# Reading a Binder Interface: Lecture Notes on a Cyclin-like Target

The surface considered here is a helical face of a cyclin-like domain-containing protein from Rhabditidae. It is a mixed surface: a greasy strip runs through it, with basic side chains on one side and a cluster of acidic ones on another. The binder is a 93-residue miniprotein built mostly of helices, with a long acidic stretch in its middle. Every structure and every binding outcome in these notes was computed, and none was measured in the laboratory.

Target sequence: MLFPSGWIFPQDSIKSTPSIKQGCTYEADERFRREGIKMIMSIGQTLRLKVNPTLATAAVYFHRFYMSHSFQNTPRELAALGCLFLAGKVEETPKKVRDLLRVAQTQFPSLYTETKPEDIMGIERVLLRTLKFDLQVDHPYKYLLEYIQKHNLSAEISKRYMQAAYAFVNDSYATTLCLLWEPQVLAVAFIDLSFHMNTKTYTPKPDWWDEHILNLTSTIVEDICHVVLDFYSVSKSEKFDFGS

Starting binder sequence: SKIEEKVEKVAKKAFKQAKTGLEVLRAIVAILAIVDSGDDDDELDNFTLEDALDDEEFDDFDDEDFDEFDDEELEELVRFVLRLVRRKLARRR

On the target, the greasy strip included Ala164, Phe168, Leu193, Met197 and Leu229. Arg160, Lys200 and Lys236 supplied positive charge, while Glu222, Asp223 and Asp230 supplied negative charge. In the starting model, the binder's helix 2 and Phe61 covered much of the strip, its acidic middle faced the basic residues, and its helix 5 carried arginines and a lysine toward the acidic cluster. Each mutant below was compared with the reference, meaning the best design up to that point.

## 1. E57R/E73L

Two glutamates were replaced. Glu57, in the binder's helix 4, hydrogen-bonded to target Ser235. Glu73, in helix 5, lay against target Lys200 and formed a salt bridge with it.

Here E57R/E73L was examined, and binding to the target was predicted to be diminished by it. The starting design remained the reference. The model gave no trustworthy placement for either new side chain. Leucine cannot form a salt bridge, so losing the charge pair with Lys200 may have contributed, but the pair of mutations does not show how much each one mattered.

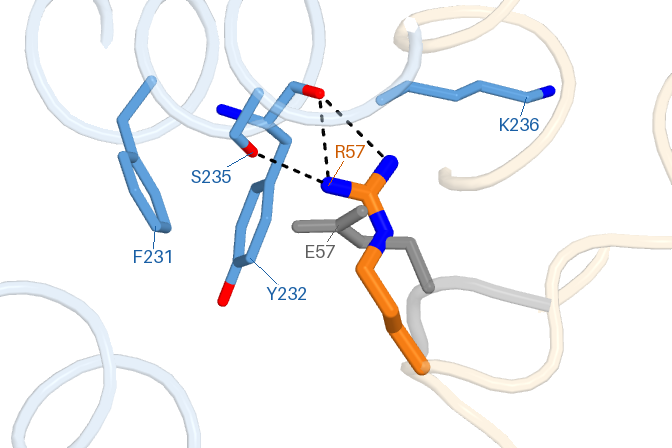
Close-up of E57R, with the old side chain gray, the new one orange, and target residues Phe231, Tyr232, Ser235 and Lys236 blue. The close-ups each come from a single predicted structure, whose polar contacts are dashed; the text counts only contacts that most of the models share.

## 2. D55N

This single mutation changed a loop residue of the binder. Asp55 rested against target Lys236.

Flag on D55N: possible affinity gain, according to the prediction. The mutant became the reference, so Asn55 was carried forward. Asn55 itself showed no lasting target contact, and Glu57 lost its hydrogen bond to Ser235. Elsewhere, the binder's Leu32 gained contact with target His226, Leu84 with Glu222, and Arg87 with Thr219. The contacts at position 55 do not explain the gain. One possible reason is that removing a negative charge eased repulsion within the binder's crowded acidic stretch.

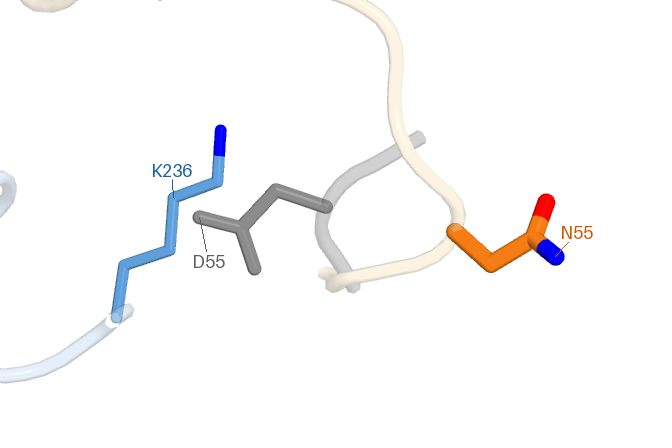
Close-up of D55N beside target residue Lys236.

## 3. L25Y/F58L

Leu25, in the binder's helix 2, sat against target Phe168 and Met197. Phe58, in helix 4, lay against target Tyr232. The first mutation put a larger, partly polar ring in a greasy spot, and the second removed a ring.

In this model, L25Y/F58L rendered the binder much less sticky toward the target, by prediction. The reference kept Leu25 and Phe58. Neither new side chain could be placed reliably, so there were no new contacts to interpret. Tyrosine's bulk and hydroxyl may have suited the greasy site poorly, though the loss of Phe58 could equally have been responsible.

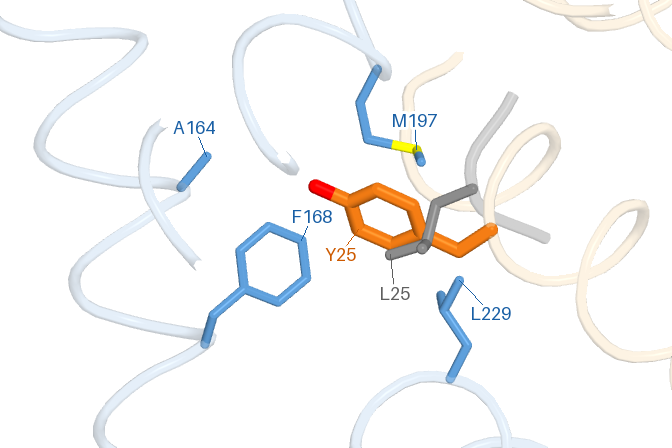
Close-up of L25Y near target residues Ala164, Phe168, Met197 and Leu229.

## 4. V24I/L25Q/A33E/D60Y

Three of these mutations fell in the binder's helix 2. Val24 touched target Met197, Leu25 sat against Phe168 and Met197, and Ala33 made only slight contact with Ser233. The fourth, in helix 4, replaced Asp60, which rested against target Ala167.

In this binder, V24I/L25Q/A33E/D60Y was predicted to reduce binding severely. None of the four was carried forward. The model was not confident about where any of the new side chains went. A polar glutamine in place of Leu25 would be expected to fit poorly against Phe168 and Met197, but with four mutations made together, no single culprit can be named.

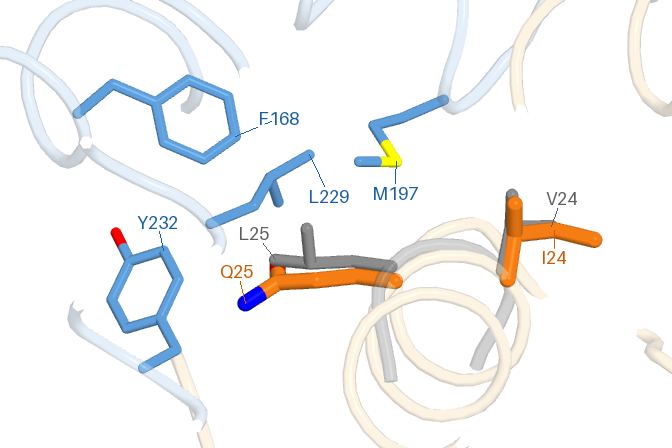
Close-up of L25Q and V24I near target residues Phe168, Met197, Leu229 and Tyr232.

## 5. F80Y

Phe80, in the binder's helix 5, lay against target Leu193 and His196. The mutation kept the aromatic ring and added a hydroxyl group.

Here F80Y was examined, and binding to the target was predicted to be enhanced by it. Tyr80 joined the reference. It kept both of Phe80's neighbors, while the binder's Arg87 gained contact with target His226 and Arg83 no longer lay against Glu222. A likely reason is that tyrosine covers the greasy leucine as phenylalanine did, while its polar group better suits the histidine side of the site.

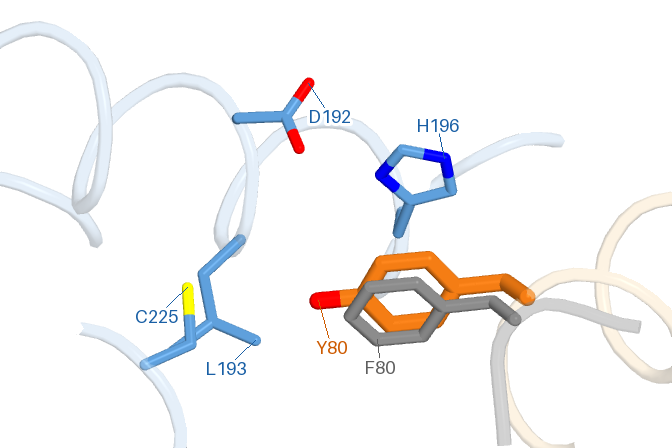
Close-up of F80Y near target residues Asp192, Leu193, His196 and Cys225.

## 6. V10A/F58L

Val10, in the binder's helix 1, had no lasting contact with the target. Phe58 lay against target Tyr232, as before.

Flag on V10A/F58L: possible large affinity loss, as modelled. The reference was unchanged. Again, the model offered no dependable position for the new side chains. Leucine has no aromatic ring to set against Tyr232, which may have counted against it. V10A could also have contributed, even without a direct contact to lose.

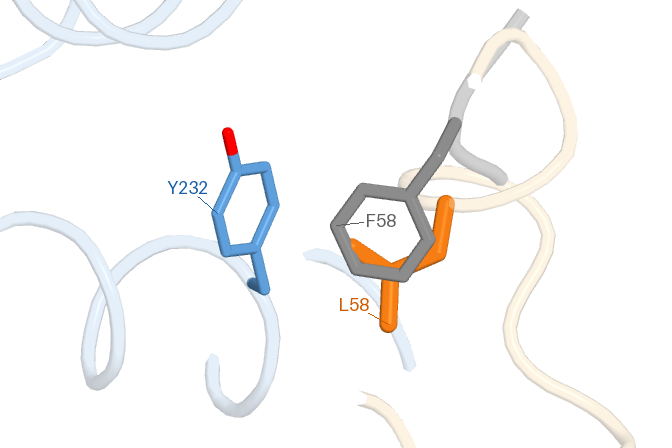
Close-up of F58L near target residue Tyr232.

## 7. G21P/E76R

Gly21, in the binder's helix 2, made only slight contact with target Met197 and Asn198. Glu76, in helix 5, rested against target Thr203.

In this model, G21P/E76R rendered the binder stickier toward the target, by prediction. Both mutations entered the reference. Pro21 now lay firmly against Met197 and Asn198. Arg76 kept its contact with Thr203 and hydrogen-bonded to Thr199, including its backbone, and to Thr203. The larger side chain at 21 and the new hydrogen bonds at 76 are both plausible sources of the gain, but the two were not tested apart.

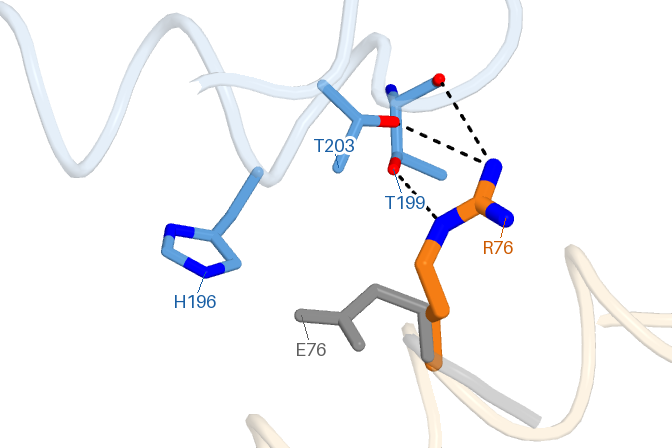
Close-up of E76R near target residues His196, Thr199 and Thr203.

## 8. L53M

Leu53, in a loop of the binder, touched target Ser233 and Lys236. The mutation exchanged one greasy side chain for another.

In this binder, L53M was predicted to leave binding about the same. The reference kept Leu53. Met53 still touched Lys236 but no longer met Ser233, and a hydrogen bond between the binder's Arg83 and target His196 disappeared. The similar size and greasy character of the two side chains may explain why so little changed.

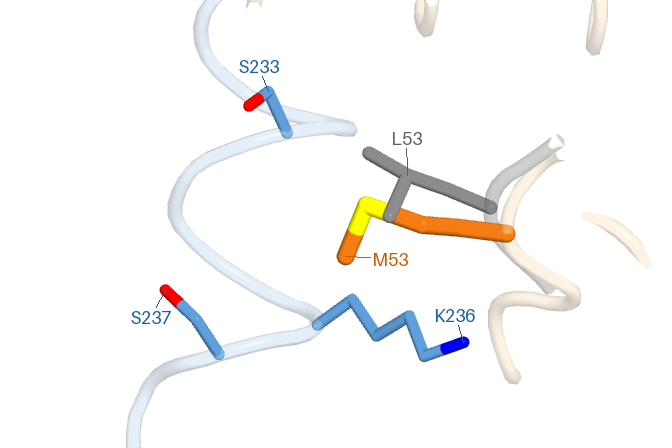
Close-up of L53M near target residues Ser233, Lys236 and Ser237.

## 9. T20S/L22V/L53Q/D65E

Three of the replaced binder residues, Thr20, Leu22 and Asp65, had no lasting target contact. Leu53 touched Ser233 and Lys236.

Here T20S/L22V/L53Q/D65E was examined, and binding to the target was predicted to be enhanced by it. All four mutations were carried forward. Contacts at the mutated positions stayed sparse: Val22 lightly met Met197, and Gln53 only grazed Lys236. Farther away, Asp60 gained a hydrogen bond from its backbone to target Gln163, Asp62 came to rest on Arg160, and Phe66 on Asn198. Arg83 lost its hydrogen bond to His196. These shifts may have helped, but the contacts do not show which mutation caused them.

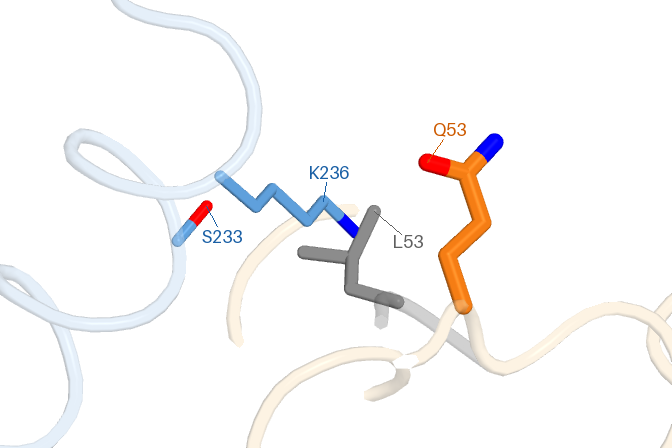
Close-up of L53Q near target residues Ser233 and Lys236.

## 10. F69L

Phe69, in a loop of the binder, lay against target Lys200. The mutation removed its ring but kept a greasy side chain.

Flag on F69L: possible no-op for affinity, on the computed ranking. Phe69 stayed in the reference. Leu69 still covered Lys200, although the contacts recently gained by Asp60, Asp62 and Phe66 were lost, and Asp60 again sat near the like-charged Asp171. Leucine's greasy surface was perhaps enough at this position, without an aromatic ring.

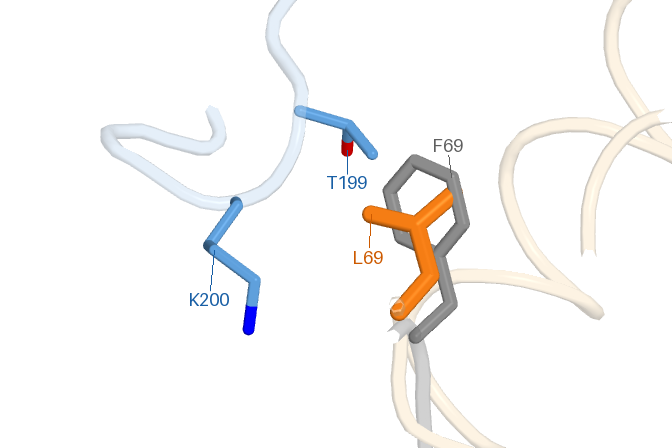
Close-up of F69L near target residues Thr199 and Lys200.

## 11. P21L/Y80M

Pro21 lay against target Met197 and Asn198, and Tyr80 against Leu193 and His196. Both mutations introduced flexible, greasy side chains.

In this model, P21L/Y80M rendered the binder less sticky toward the target, by prediction. The reference kept Pro21 and Tyr80. Leu21 held Met197 but not Asn198, and Met80 held His196 but not Leu193. Phe61 also lost its contact with Met197. The narrower coverage at both sites may explain the decline, with the two contributions left unseparated.

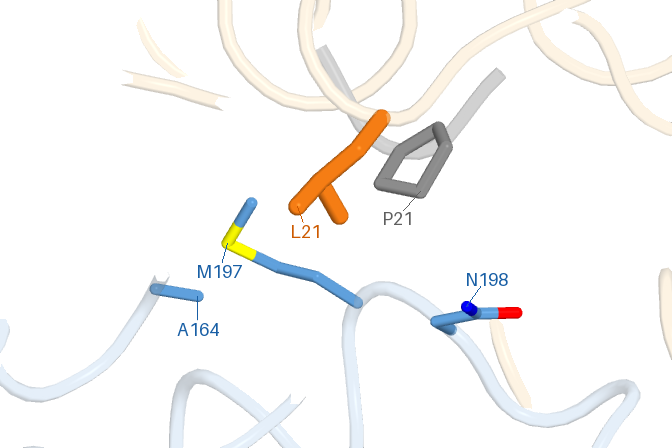
Close-up of P21L near target residues Ala164, Met197 and Asn198.

## 12. P21G/Q53L/D62S/Y80F

Pro21 and Tyr80 had the contacts just described. Gln53 grazed target Lys236, and Asp62 rested against target Arg160.

In this binder, P21G/Q53L/D62S/Y80F was predicted to reduce binding. The reference did not change. Gly21 met Met197 and Asn198 only faintly, Leu53 turned to Ser233, and Ser62 left Arg160 for a slight touch on Gln163. Phe80 kept both of Tyr80's neighbors, and Arg76 lost its hydrogen bond to Thr199. Replacing Asp62 removed a negative charge near Arg160, which may have hurt, but this group of four assigns no blame.

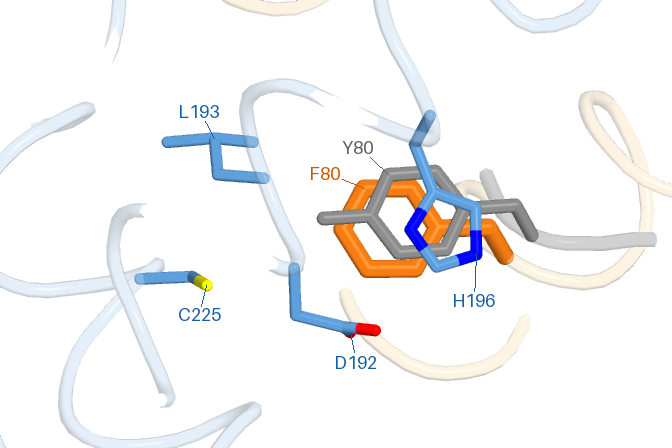
Close-up of Y80F near target residues Asp192, Leu193, His196 and Cys225.

## 13. E73R

Glu73 lay against target Lys200 and formed a salt bridge with it. This mutation, made alone, reversed the charge.

Here E73R was examined, and binding to the target was predicted to be diminished by it. Glu73 stayed in the reference. Arg73 was not short of contacts: its side chain hydrogen-bonded to the backbone of Thr199 and Lys200 and lay against both residues. The probable cost was electrostatic, since a positive arginine cannot form a salt bridge with a positive lysine.

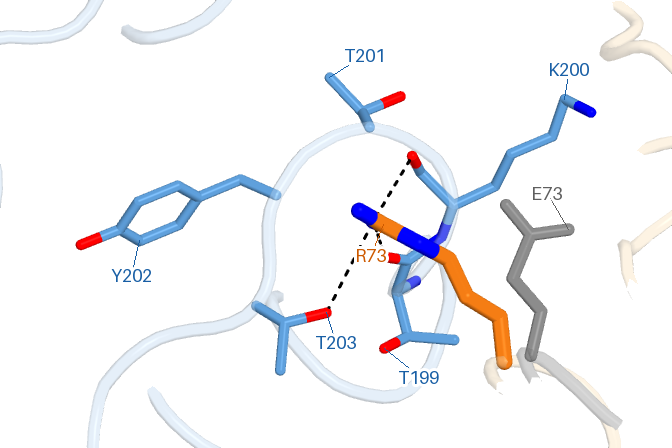
Close-up of E73R near target residues Thr199, Lys200, Thr201, Tyr202 and Thr203.

## 14. E68F/F69I/L84M/R87I

Glu68 hydrogen-bonded to target Lys200 through its backbone, and Phe69 lay against the same lysine. In helix 5, Leu84 touched Glu222 and His226 and made a backbone hydrogen bond to His226. Arg87 touched Thr219, Glu222 and His226 and formed a salt bridge with Asp223.

Flag on E68F/F69I/L84M/R87I: possible affinity loss, according to the prediction. None of these mutations was kept. Phe68 retained the backbone hydrogen bond, but Ile69 had no lasting contact. Met84 gained Leu229 while losing its backbone bond, and Ile87 kept only Glu222 and His226. Isoleucine carries no charge to pair with Asp223, a plausible part of the loss.

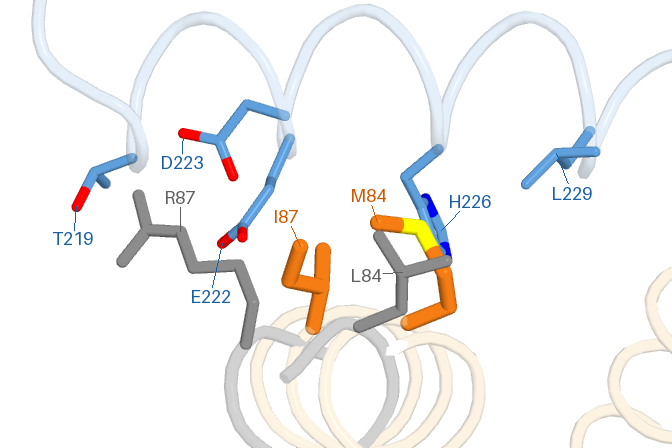
Close-up of R87I and L84M near target residues Thr219, Glu222, Asp223, His226 and Leu229.

## 15. L32I/E68D

Leu32, in the binder's helix 2, touched target His226 and Leu229. Glu68 made its backbone hydrogen bond to Lys200.

In this model, L32I/E68D rendered the binder neither clearly more nor clearly less sticky toward the target, by prediction. The reference stood. Ile32 kept His226 but lost Leu229, while Asp68 preserved the backbone bond. Both mutations conserved chemical character, greasy for greasy and acid for acid, which may be why the effect was small.

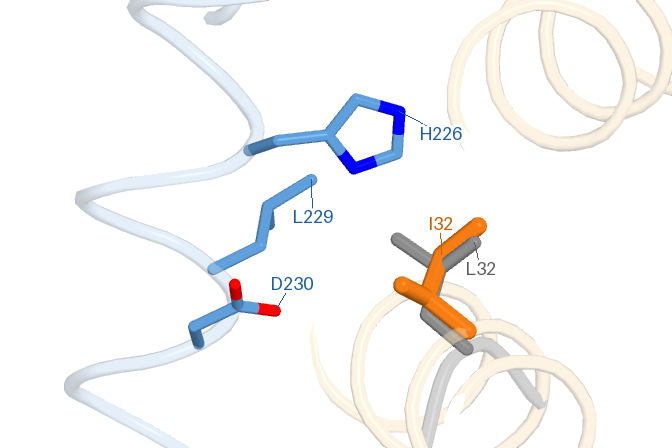
Close-up of L32I near target residues His226, Leu229 and Asp230.

## 16. V24M/E64K/R83F/R91F

Val24 touched target Met197. Glu64 formed a salt bridge with Arg160, Arg83 with Glu222, and Arg91 with Asp223.

In this binder, V24M/E64K/R83F/R91F was predicted to reduce binding severely. The reference was retained. The new side chains had no reliable modelled positions. The mutations removed three salt bridges, and E64K set a positive charge opposite Arg160, so lost charge pairing is a likely reason, though the share of each mutation is unknown.

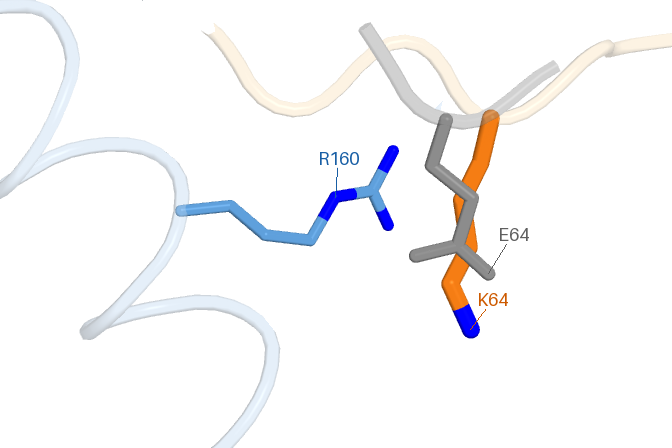
Close-up of E64K near target residue Arg160.

## The resulting design

The best design overall was the mutant from section 9. It combined D55N, F80Y, G21P/E76R and T20S/L22V/L53Q/D65E, and was predicted to bind far better than the starting design.

Final binder sequence: SKIEEKVEKVAKKAFKQAKSPVEVLRAIVAILAIVDSGDDDDELDNFTLEDAQDNEEFDDFDDEEFDEFDDEELERLVRYVLRLVRRKLARRR

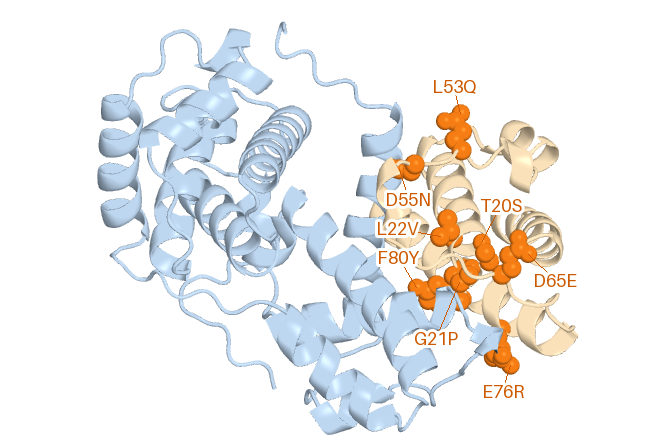
The whole final complex, with the target pale blue, the binder pale orange, and the side chains that differ from the start shown as orange spheres.

## What this target wants from a binder

The predictions favor a greasy core framed by matched charges. In the core, Val24, Leu25, Ile28, Leu32 and Phe61 of the binder cover the strip around target Phe168, Met197 and Leu229. Polar or bulkier replacements at Leu25 appeared only in much weaker mutants, always with other mutations. Phe58 faces Tyr232, and both mutants carrying leucine there fared badly, so keeping the ring is sensible but not proven necessary. At position 80, tyrosine has the clearest support, because F80Y was tested alone.

Around the core, charge should oppose charge. Glu73 is best kept acidic against Lys200, since E73R alone weakened predicted binding despite its new contacts. Glu64 suits Arg160, while Arg83, Arg87 and Arg91 suit the acidic cluster of Glu222 and Asp223. The evidence for these four comes from combined mutations. Arg76 and Pro21 look favorable, but they arrived together.

Some positions are more forgiving. Position 53 accepted methionine and, within a favorable group, glutamine. Position 69 accepted leucine, though isoleucine appeared in a weaker group. Asn55 was favored over aspartate, a reminder that more negative charge near a lysine is not always better. The main things to avoid are like charges facing Lys200 or Arg160, polar side chains in the greasy core, and judging a mutation by its number of contacts alone.